# Mutating an antibody Fv against a Sphingomonadaceae RidA family protein

Target, a RidA family protein from Sphingomonadaceae: MLINRREAATTLLSLTQVNPVSVSGGTLRPIEPTQASYASAFLVERATRLLFVSGQTPTDREGRAPKGFGAQARLAWRNVETQLRLADMTLANLAKVTIFLGDRLYRAENTEIRRQILGPLSPALTVIIVDIFDEDWLIEIEAIACA

Starting Fv, with heavy (H:) and light (L:) chains each numbered sequentially: VH: EVQLVESGGGLIQPGGSLRLSCVVSGFTFINPYDSWIRQAPGKGLEWVSVIRSDDKTLYADSVKGRFTISRDSSQNTLYLQMNSLRAEDTAVYYCARFHKRYSAWGQGTLVTVSS VL: DIQMTQSPSPLSASVGDRVTITCQASQDVYNTVNWYQQKPGKAPKLLIHDSSKLQAGVPSRFSGSGSGTDFTFTISSLQPEDIATYYCQQRLIFPLTFGGGTKVEIK

A model of the two together, with the target as the first chain:
């Protein structure tokens, strides 16, 4: 039985102030969070664990990328979540996210999908338009998480 | 390389209907977007419609509600269903496949809407 | 919709001349402007993508520059085979609108 994380995150959307998240005795606090699921900065105090997530490609275990930006973006995010889970973390532990987009054409859809996945969470964010290693990949996501 | 061949153009009366076809061959990207672009005699290029790799579609305001872009599920043929045709729809219709920095165009097919 | 205003139209020049065509977007399109060549009776051909990047096989006499709203396409030394109509196109936001075109003719 699976809990719907996206619906839960959407339900918790409060836009006035995000209180610090306390994990393992430290704090994770967005600075100037926006309504687009990112903050201008992200403060980490007294974290005892750092996780560096390598760029996650929009591919399954067999290296296959699905058709369409939306399917690829969701798969790349699931791959990030897989790495978080292996380290006993969740999306709530994200401090910094960098998204590499293969084309400016996908800017708006990237923003909407990120909002659906992160909901009220507001890590620091960079989005850059670049050539990604494989021409079929439209998105790649790397991240830093803390606990 | 990708090659596109249009067909189905011709002479039709105002209010009539016509379906254009575009057969696509050669190497295929998994995330192209395919477009119909038209050119009235002596005029410039006008974007008409797009279908994306996830089947999302968009239309120019001048054709919305009258034209429908679609794709064969075997994914080698693009269609443009044109209904309620008007004189101002007279043009050469190109199909084109785009992917990042690549474009491939067909030779065009002429649609003439005249009484 | 983003409007693309192209000038001059038409343009007459002699073989060997430097030809400059400009394109202005109605809003910031970053570098997302393509340039196409269309010879009489033929489909358009992409020459330059994303403002300044030449397609493979395109002669080096063709160049492009600009970002934001103002874009320039240049033929450094016009050749007889360059007689064509040239179009700019923005590809930031659908509909991917074209400029009105510039017909280049030999004097």
């Amino acid at each position: 039985m699976l809990i719907n994380r996206r619906e839960a995150a959407t339900t918790l959307l409060s836009l006035t102030q995000v209180n610090p998240v306390s994990v393992s005795g430290g704090t994770l606090r967005p600075i100037e969070p926006t309504q687009a699921s990112y903050a201008s900065a992200f403060l980490v105090e007294r974290a005892t664990r750092l996780l560096f997530v390598s760029g996650q490609t929009p591919t399954d275990r067999e290296g296959r990328a699905p058709k369409g930006f939306g399917a690829q973006a969701r798969l790349a995010w699931r791959n990030v979540e897989t790495q978080l889970r292996l380290a006993d973390m969740t999306l709530a532990n994200l401090a910094k996210v960098t998204i590499f987009l293969g084309d400016r054409l996908y800017r708006a859809e990237n923003t909407e999908i990120r909002r659906q996945i992160l909901g009220p969470l507001s890590p620091a964010l960079t989005v850059i338009i670049v050539d990604i290693f494989d021409e079929d990949w439209l998105i790649e996501i790397e991240a830093i998480a803390c606990a | 390389e990708v090659q596109l061949v249009e067909s189905g153009g011709g002479l039709i009366q105002p209010g009539g209907s016509l379906r254009l076809s575009c057969v696509v061959s050669g190497f295929t990207f998994i995330n192209p977007y395919d477009s119909w672009i038209r050119q009235a005699p002596g005029k410039g290029l006008e974007w008409v419609s797009v279908i994306r790799s996830d089947d999302k579609t968009l239309y120019a305001d001048s054709v919305k509600g009258r034209f429908t872009i679609s794709r064969d599920s075997s994914q080698n043929t693009l269609y443009l269903q044109m209904n309620s045709l008007r004189a101002e729809d007279t043009a050469v219709y190109y199909c084109a496949r785009f992917h990042k920095r690549y474009s491939a165009w067909g030779q065009g097919t002429l649609v003439t809407v005249s009484s | 919709d983003i409007q693309m205003t192209q000038s001059p139209s038409p343009l007459s020049a002699s073989v060997g001349d430097r030809v400059t065509i400009t394109c202005q977007a109605s809003q910031d399109v970053y570098n997302t402007v393509n340039w196409y060549q269309q010879k009489p009776g033929k489909a358009p051909k992409l020459l330059i993508h994303d403002s300044s990047k030449l397609q493979a096989g395109v002669p080096s006499r063709f160049s492009g520059s600009g970002s934001g709203t103002d874009f320039t396409f240049t033929i450094s030394s016009l050749q007889p085979e360059d007689i064509a109509t040239y179009y700019c196109q923005q590809r930031l936001i659908f509909p991917l609108t074209f400029g009105g075109g510039t017909k280049v003719e030999i004097k």

Every structure and binding effect described here was predicted by computation, not measured.

## Round 1: H:K56R

H:Lys56, in CDR-H2, formed a salt bridge with Glu109 on a helix of the target (target residues carry no prefix). Its mutation to arginine probably made no difference to predicted binding. Arginine formed the same bridge, suggesting that either positive side chain could serve. The starting design remained the running best.

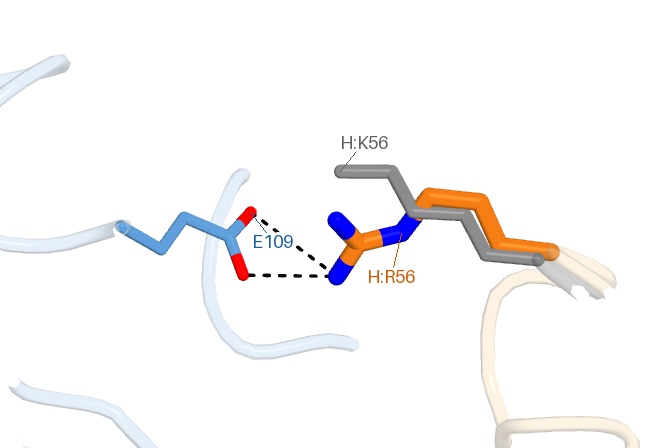
H:K56R beside Glu109, with the old side chain in gray, the new one in orange and the target in blue. Dashes in these pictures mark polar contacts in a single prediction; only those that persist from model to model count as bonds in the text.

## Round 2: L:F94N

L:Phe94, in CDR-L3, packed against Leu105 in a target loop and was changed to asparagine. As far as predicted binding went, L:F94N was severely detrimental. The variant could not be placed reliably on the target. A small polar amide was probably a poor substitute for a ring that covered a hydrophobic side chain.

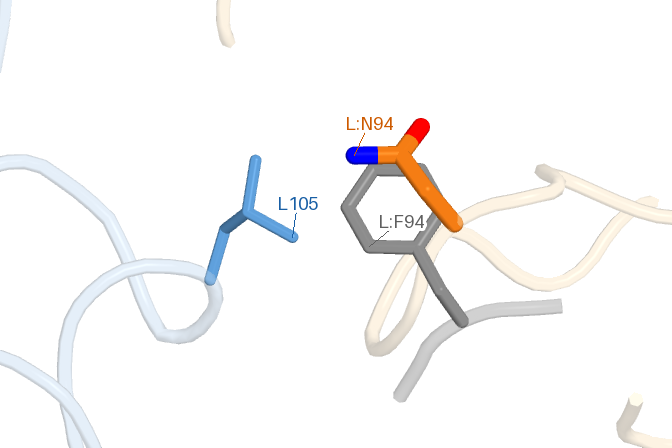
L:F94N beside Leu105.

## Round 3: L:S51A

L:Ser51, in CDR-L2, had no lasting contact with the target, and alanine removed its hydroxyl. For the complex, L:S51A was predicted to be an affinity-neutral change. Alanine also stayed clear of the target, so the hydroxyl appeared dispensable. The mutation was not retained.

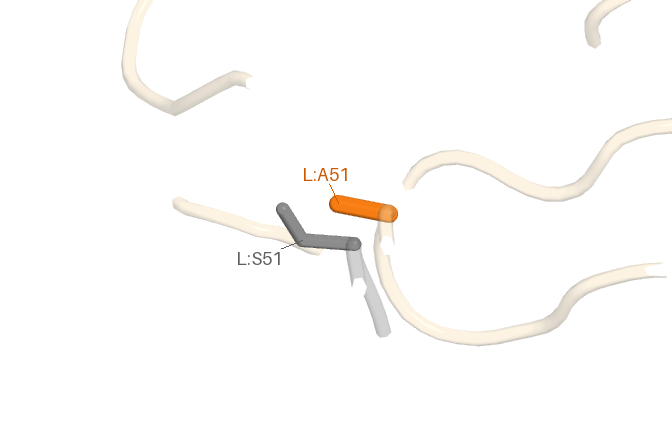
L:S51A, with no target residue near enough to draw.

## Round 4: H:N31Y

H:Asn31, in CDR-H1, hydrogen-bonded to the backbone of Gly68 and Asp136 and rested against Leu138. Tyrosine took its place. Versus the running best, H:N31Y was predicted to bind far worse. No dependable binding geometry emerged. The ring may have been too bulky for a site so close to the backbone of two target loops.

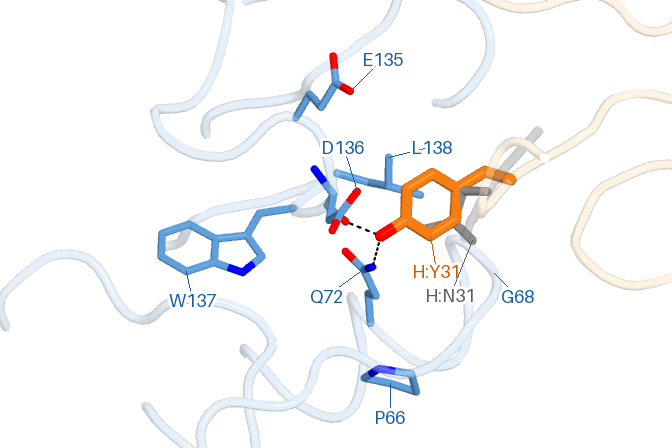
H:N31Y among Gly68, Asp136, Leu138 and their neighbors.

## Round 5: H:K100Y

H:Lys100, in CDR-H3, only grazed Gly102, Asp103, Glu135 and Trp137 before its mutation to tyrosine. Relative to the running best, H:K100Y made the modelled interaction weaker. The variant's placement was uncertain, but a flexible cation plausibly suited these acidic surroundings better than a neutral ring. The starting design still stood.

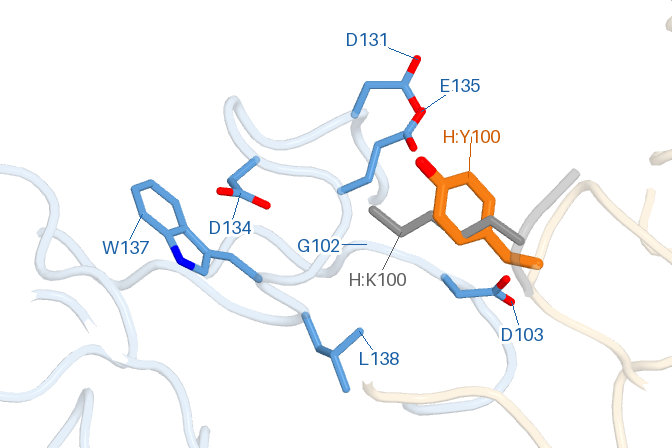
H:K100Y near Gly102, Asp103, Glu135 and Trp137.

## Round 6: H:N31S

H:Asn31, with its hydrogen bonds to Gly68 and Asp136 and its contact with Leu138, was next shortened to serine. In the predictions, the H:N31S mutant looked like an improvement, and it became the running best.

Serine kept only the bond to the Gly68 backbone. Elsewhere, H:Phe29 came to rest on Glu135, and H:Lys100 gained a salt bridge to Glu135 and a hydrogen bond to the Trp137 backbone. The H:Lys56 bridge to Glu109 and the packing of H:His99 on Glu135 were lost. The smaller residue may have let the heavy chain settle more favorably against the loop bearing Glu135.

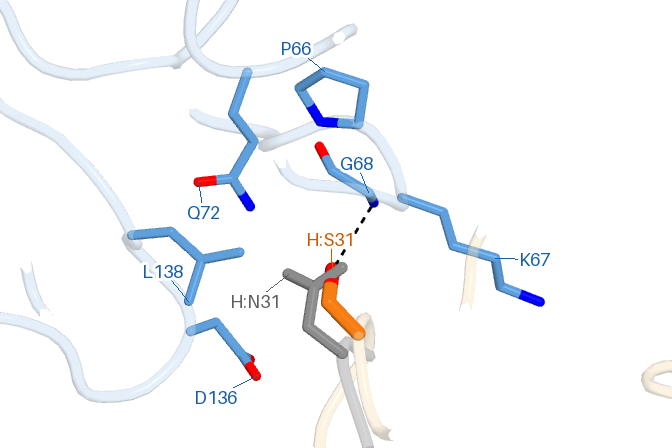
H:N31S near Gly68, Asp136 and Leu138.

## Round 7: H:S31Q

The newly installed H:Ser31, bonded to the Gly68 backbone, was lengthened to glutamine. H:S31Q probably impaired binding, and the predicted loss was large.

Glutamine bonded to the backbone of both Pro66 and Gly68 and touched Asp136 and Leu138, while the H:Lys56 bridge returned. However, packing was lost between H:Phe29 and Glu135, H:Ile30 and Ala65, and H:Lys100 and Gly102. Serine had now outperformed asparagine, glutamine and tyrosine, suggesting that larger residues here hindered the fit of their neighbors.

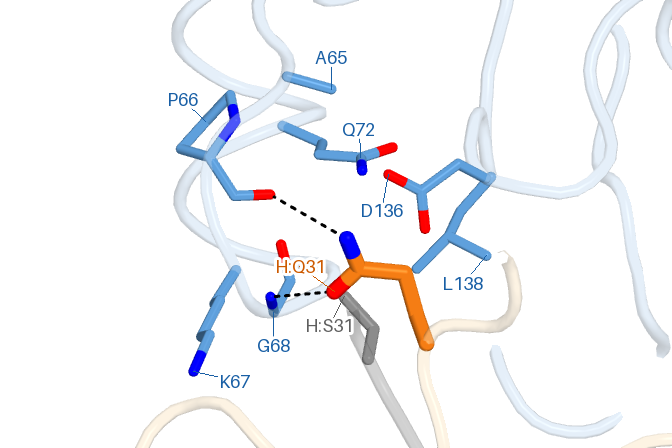
H:S31Q near Pro66, Gly68, Asp136 and Leu138.

## Round 8: H:F29R

H:Phe29, in CDR-H1, lay against Glu135 and was exchanged for arginine. In terms of computed binding, H:F29R was detrimental. Arginine kept that contact and added a salt bridge to Asp136, but H:His99 lost its hydrogen bond to the Glu135 backbone and H:Lys100 its bridge to Glu135. The new ion pair apparently did not repay the disturbance to CDR-H3.

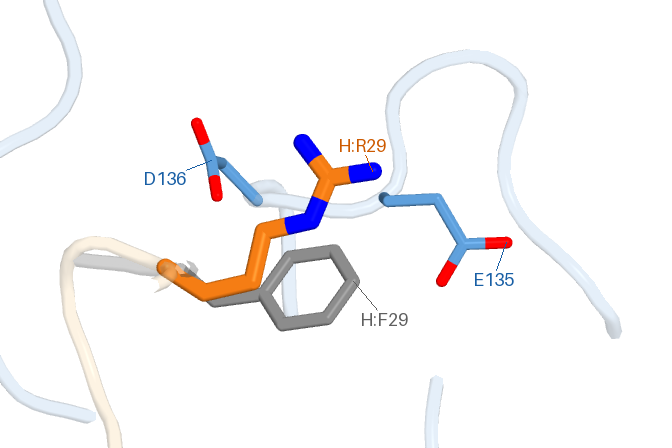
H:F29R beside Glu135 and Asp136.

## Round 9: L:F94L

L:Phe94, the ring against Leu105, was replaced with leucine. For the complex, L:F94L was predicted to be a strongly affinity-reducing change. As with asparagine, the model found no trustworthy arrangement of the two partners. Hydrophobicity alone therefore seemed insufficient, and the size or flat shape of phenylalanine probably mattered.

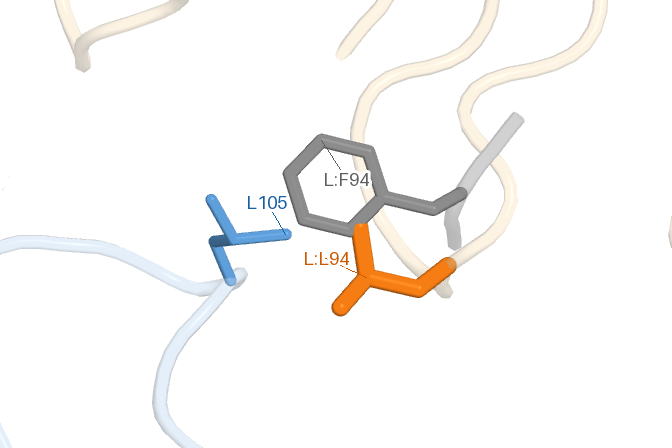
L:F94L beside Leu105.

## Round 10: L:T32S

L:Thr32, in CDR-L1, packed against Arg104, and mutation to serine removed its methyl group. Versus the running best, L:T32S was predicted to bind better, and it was carried forward alongside H:N31S.

Serine only brushed Arg104, and H:Arg101 lost its salt bridge to Asp131. These contacts did not explain the gain, although relief of crowding near Arg104 was one possibility.

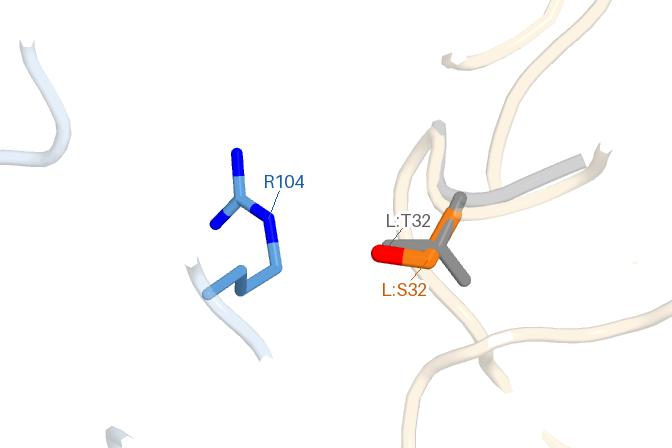
L:T32S beside Arg104.

## Round 11: H:Y102R

H:Tyr102, in CDR-H3, rested on Glu135 and was changed to arginine. Relative to the running best, H:Y102R weakened the predicted interaction. The new arginine bridged to Glu135, but H:Lys100 and H:Arg101 both lost their bridges to it, with H:Arg101 returning to Asp131. Another cation seemed merely to compete for a carboxylate that already had partners.

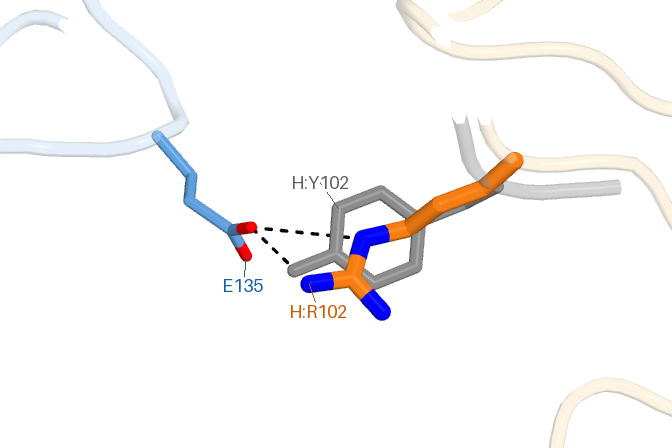
H:Y102R beside Glu135.

## Round 12: L:I93T

L:Ile93, in CDR-L3, made no persistent target contact and was mutated to threonine. The L:I93T mutant looked like a large step backward in the predictions. Threonine lightly touched Leu105, and the bridge from H:Arg101 to Asp131 reappeared, neither of which accounted for the loss. Isoleucine may have supported the loop that presented L:Leu92 and L:Phe94.

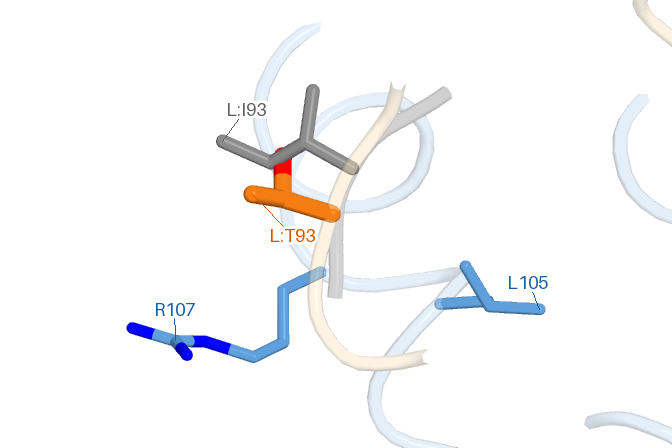
L:I93T near Leu105 and Arg107.

## Round 13: H:P32Y

H:Pro32, in CDR-H1, had no steady partner on the target and was replaced with tyrosine. H:P32Y probably impaired binding, according to the model. Tyrosine found no partner either, although H:Ser31 now touched Leu138. The effect was presumably indirect, since proline restricts the backbone and may have held CDR-H1 in a useful shape.

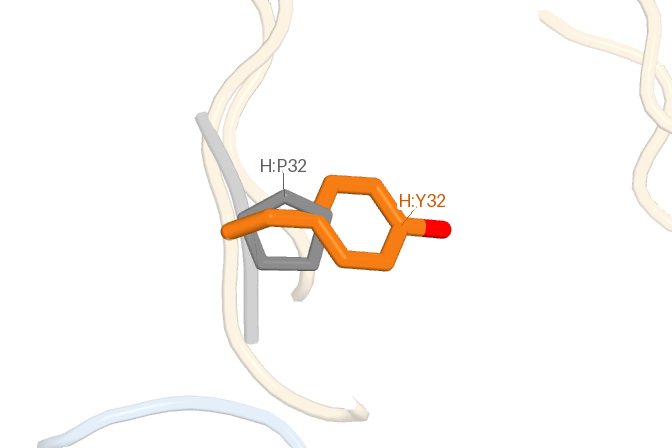
H:P32Y, with no target residue within drawing range.

## Round 14: L:Y30M

L:Tyr30, in CDR-L1, lay against Arg104 and was exchanged for methionine. As far as predicted binding went, L:Y30M was neutral. Methionine packed against both Arg104 and the helical Arg107, suggesting that a flexible nonpolar chain could cover this surface about as well as a ring. The running best kept its tyrosine.

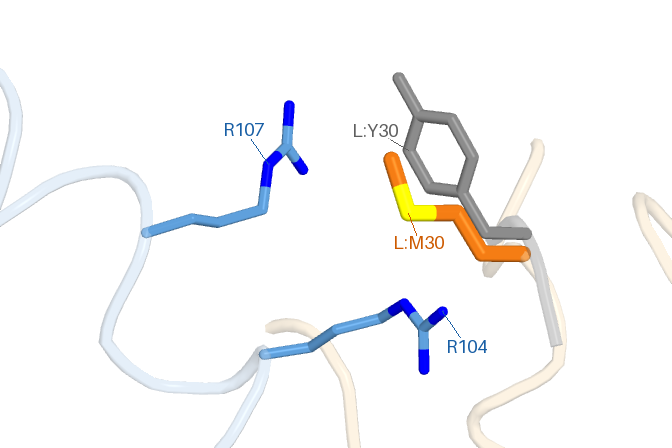
L:Y30M beside Arg104 and Arg107.

## Round 15: H:R101S

H:Arg101, in CDR-H3, formed a salt bridge with Glu135 and was cut back to serine. For the complex, H:R101S was computed to be a sharply affinity-reducing change.

Serine made only a glancing contact with Asp103, and H:Phe29 left Glu135. Around Lys67, H:Asp55 formed a salt bridge and H:Gln75 a hydrogen bond, while H:Arg71 brought a like charge close. The binder seemed to have shifted once it lacked the reach and charge of arginine.

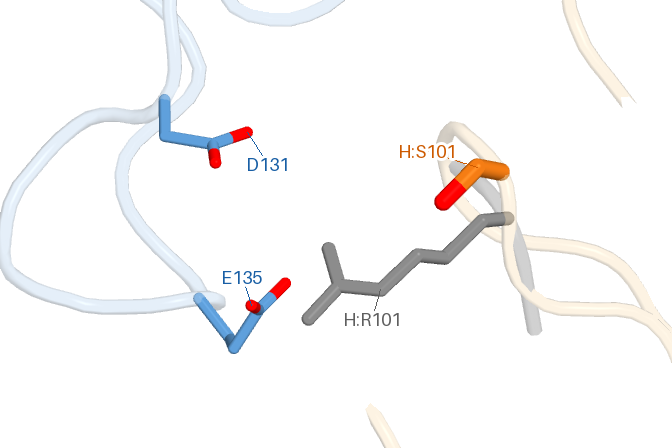
H:R101S near Asp131 and Glu135.

## Round 16: H:Y102Q

H:Tyr102, packed against Glu135, was this time changed to glutamine. Versus the running best, H:Y102Q was expected to bind much worse.

Glutamine made no lasting target contact. H:Phe29 lost its packing on Glu135, and hydrogen bonds from the H:Ile30 backbone to Asp136 and from H:His99 to the Glu135 backbone disappeared. New contacts of H:Tyr33 with Tyr106 and H:Arg101 with Asp131 did not compensate. Together with the arginine variant, this suggested that the ring helped organize the contacts around Glu135.

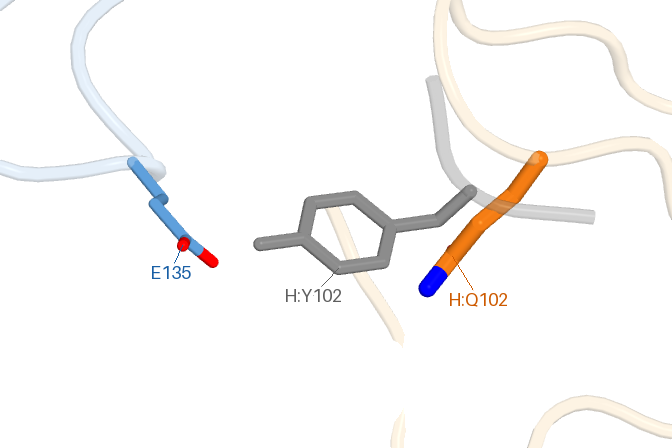
H:Y102Q beside Glu135.

## Round 17: L:R91F

L:Arg91, in CDR-L3, formed a salt bridge with Asp103 and was replaced with phenylalanine. Relative to the running best, L:R91F made the predicted interaction far weaker. The ring only skimmed Asp103 and Leu105, H:Phe29 lost its contact with Glu135, and H:Arg101 again reached Asp131. Leaving Asp103 without this positive partner was the likely cost.

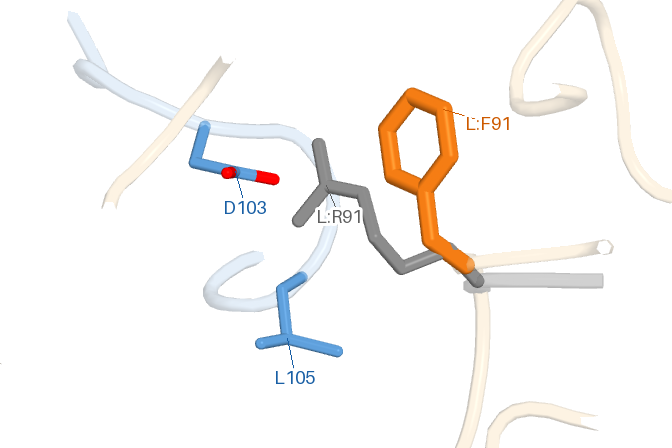
L:R91F near Asp103 and Leu105.

## The final design

The best design overall was that of round 10, carrying H:N31S and L:T32S: VH: EVQLVESGGGLIQPGGSLRLSCVVSGFTFISPYDSWIRQAPGKGLEWVSVIRSDDKTLYADSVKGRFTISRDSSQNTLYLQMNSLRAEDTAVYYCARFHKRYSAWGQGTLVTVSS VL: DIQMTQSPSPLSASVGDRVTITCQASQDVYNSVNWYQQKPGKAPKLLIHDSSKLQAGVPSRFSGSGSGTDFTFTISSLQPEDIATYYCQQRLIFPLTFGGGTKVEIK

It was predicted to bind far better than the starting design, and its interface was modelled with confidence.

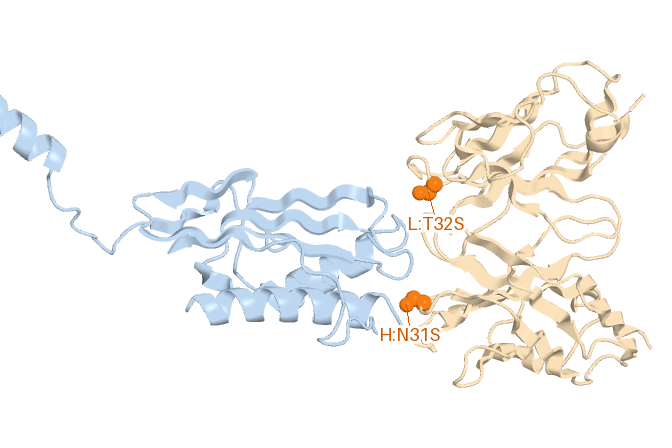
The whole final complex, with the target in pale blue, the binder in pale orange and the side chains that differ from the start as orange spheres.

## What the predictions favored at this target

The interface centered on target loops. Around Glu135 and Asp136, the predictions favored positive side chains at H:Lys100 and H:Arg101, aromatic packing from H:Phe29 and H:Tyr102, and backbone hydrogen bonds involving H:Ile30, H:His99 and H:Lys100. From Asp103 to Leu105, they favored the charge of L:Arg91 and the ring of L:Phe94, with H:Tyr33 and L:Leu92 supplying further, untested packing. Small serines were preferred at H:31, against the Gly68 backbone, and at L:32, beside Arg104. Methionine at L:30, arginine at H:56 and alanine at L:51 were tolerated without predicted benefit.

The predictions disfavored bulk at H:31, smaller residues at L:94, removal of the cations facing the acidic residues, and trading the rings near Glu135 for more positive charge. They also argued for keeping H:Pro32 and L:Ile93, although neither held a steady target contact. New contacts were a poor guide on their own, since both retained mutations made a side chain smaller and reduced its direct contact with the target.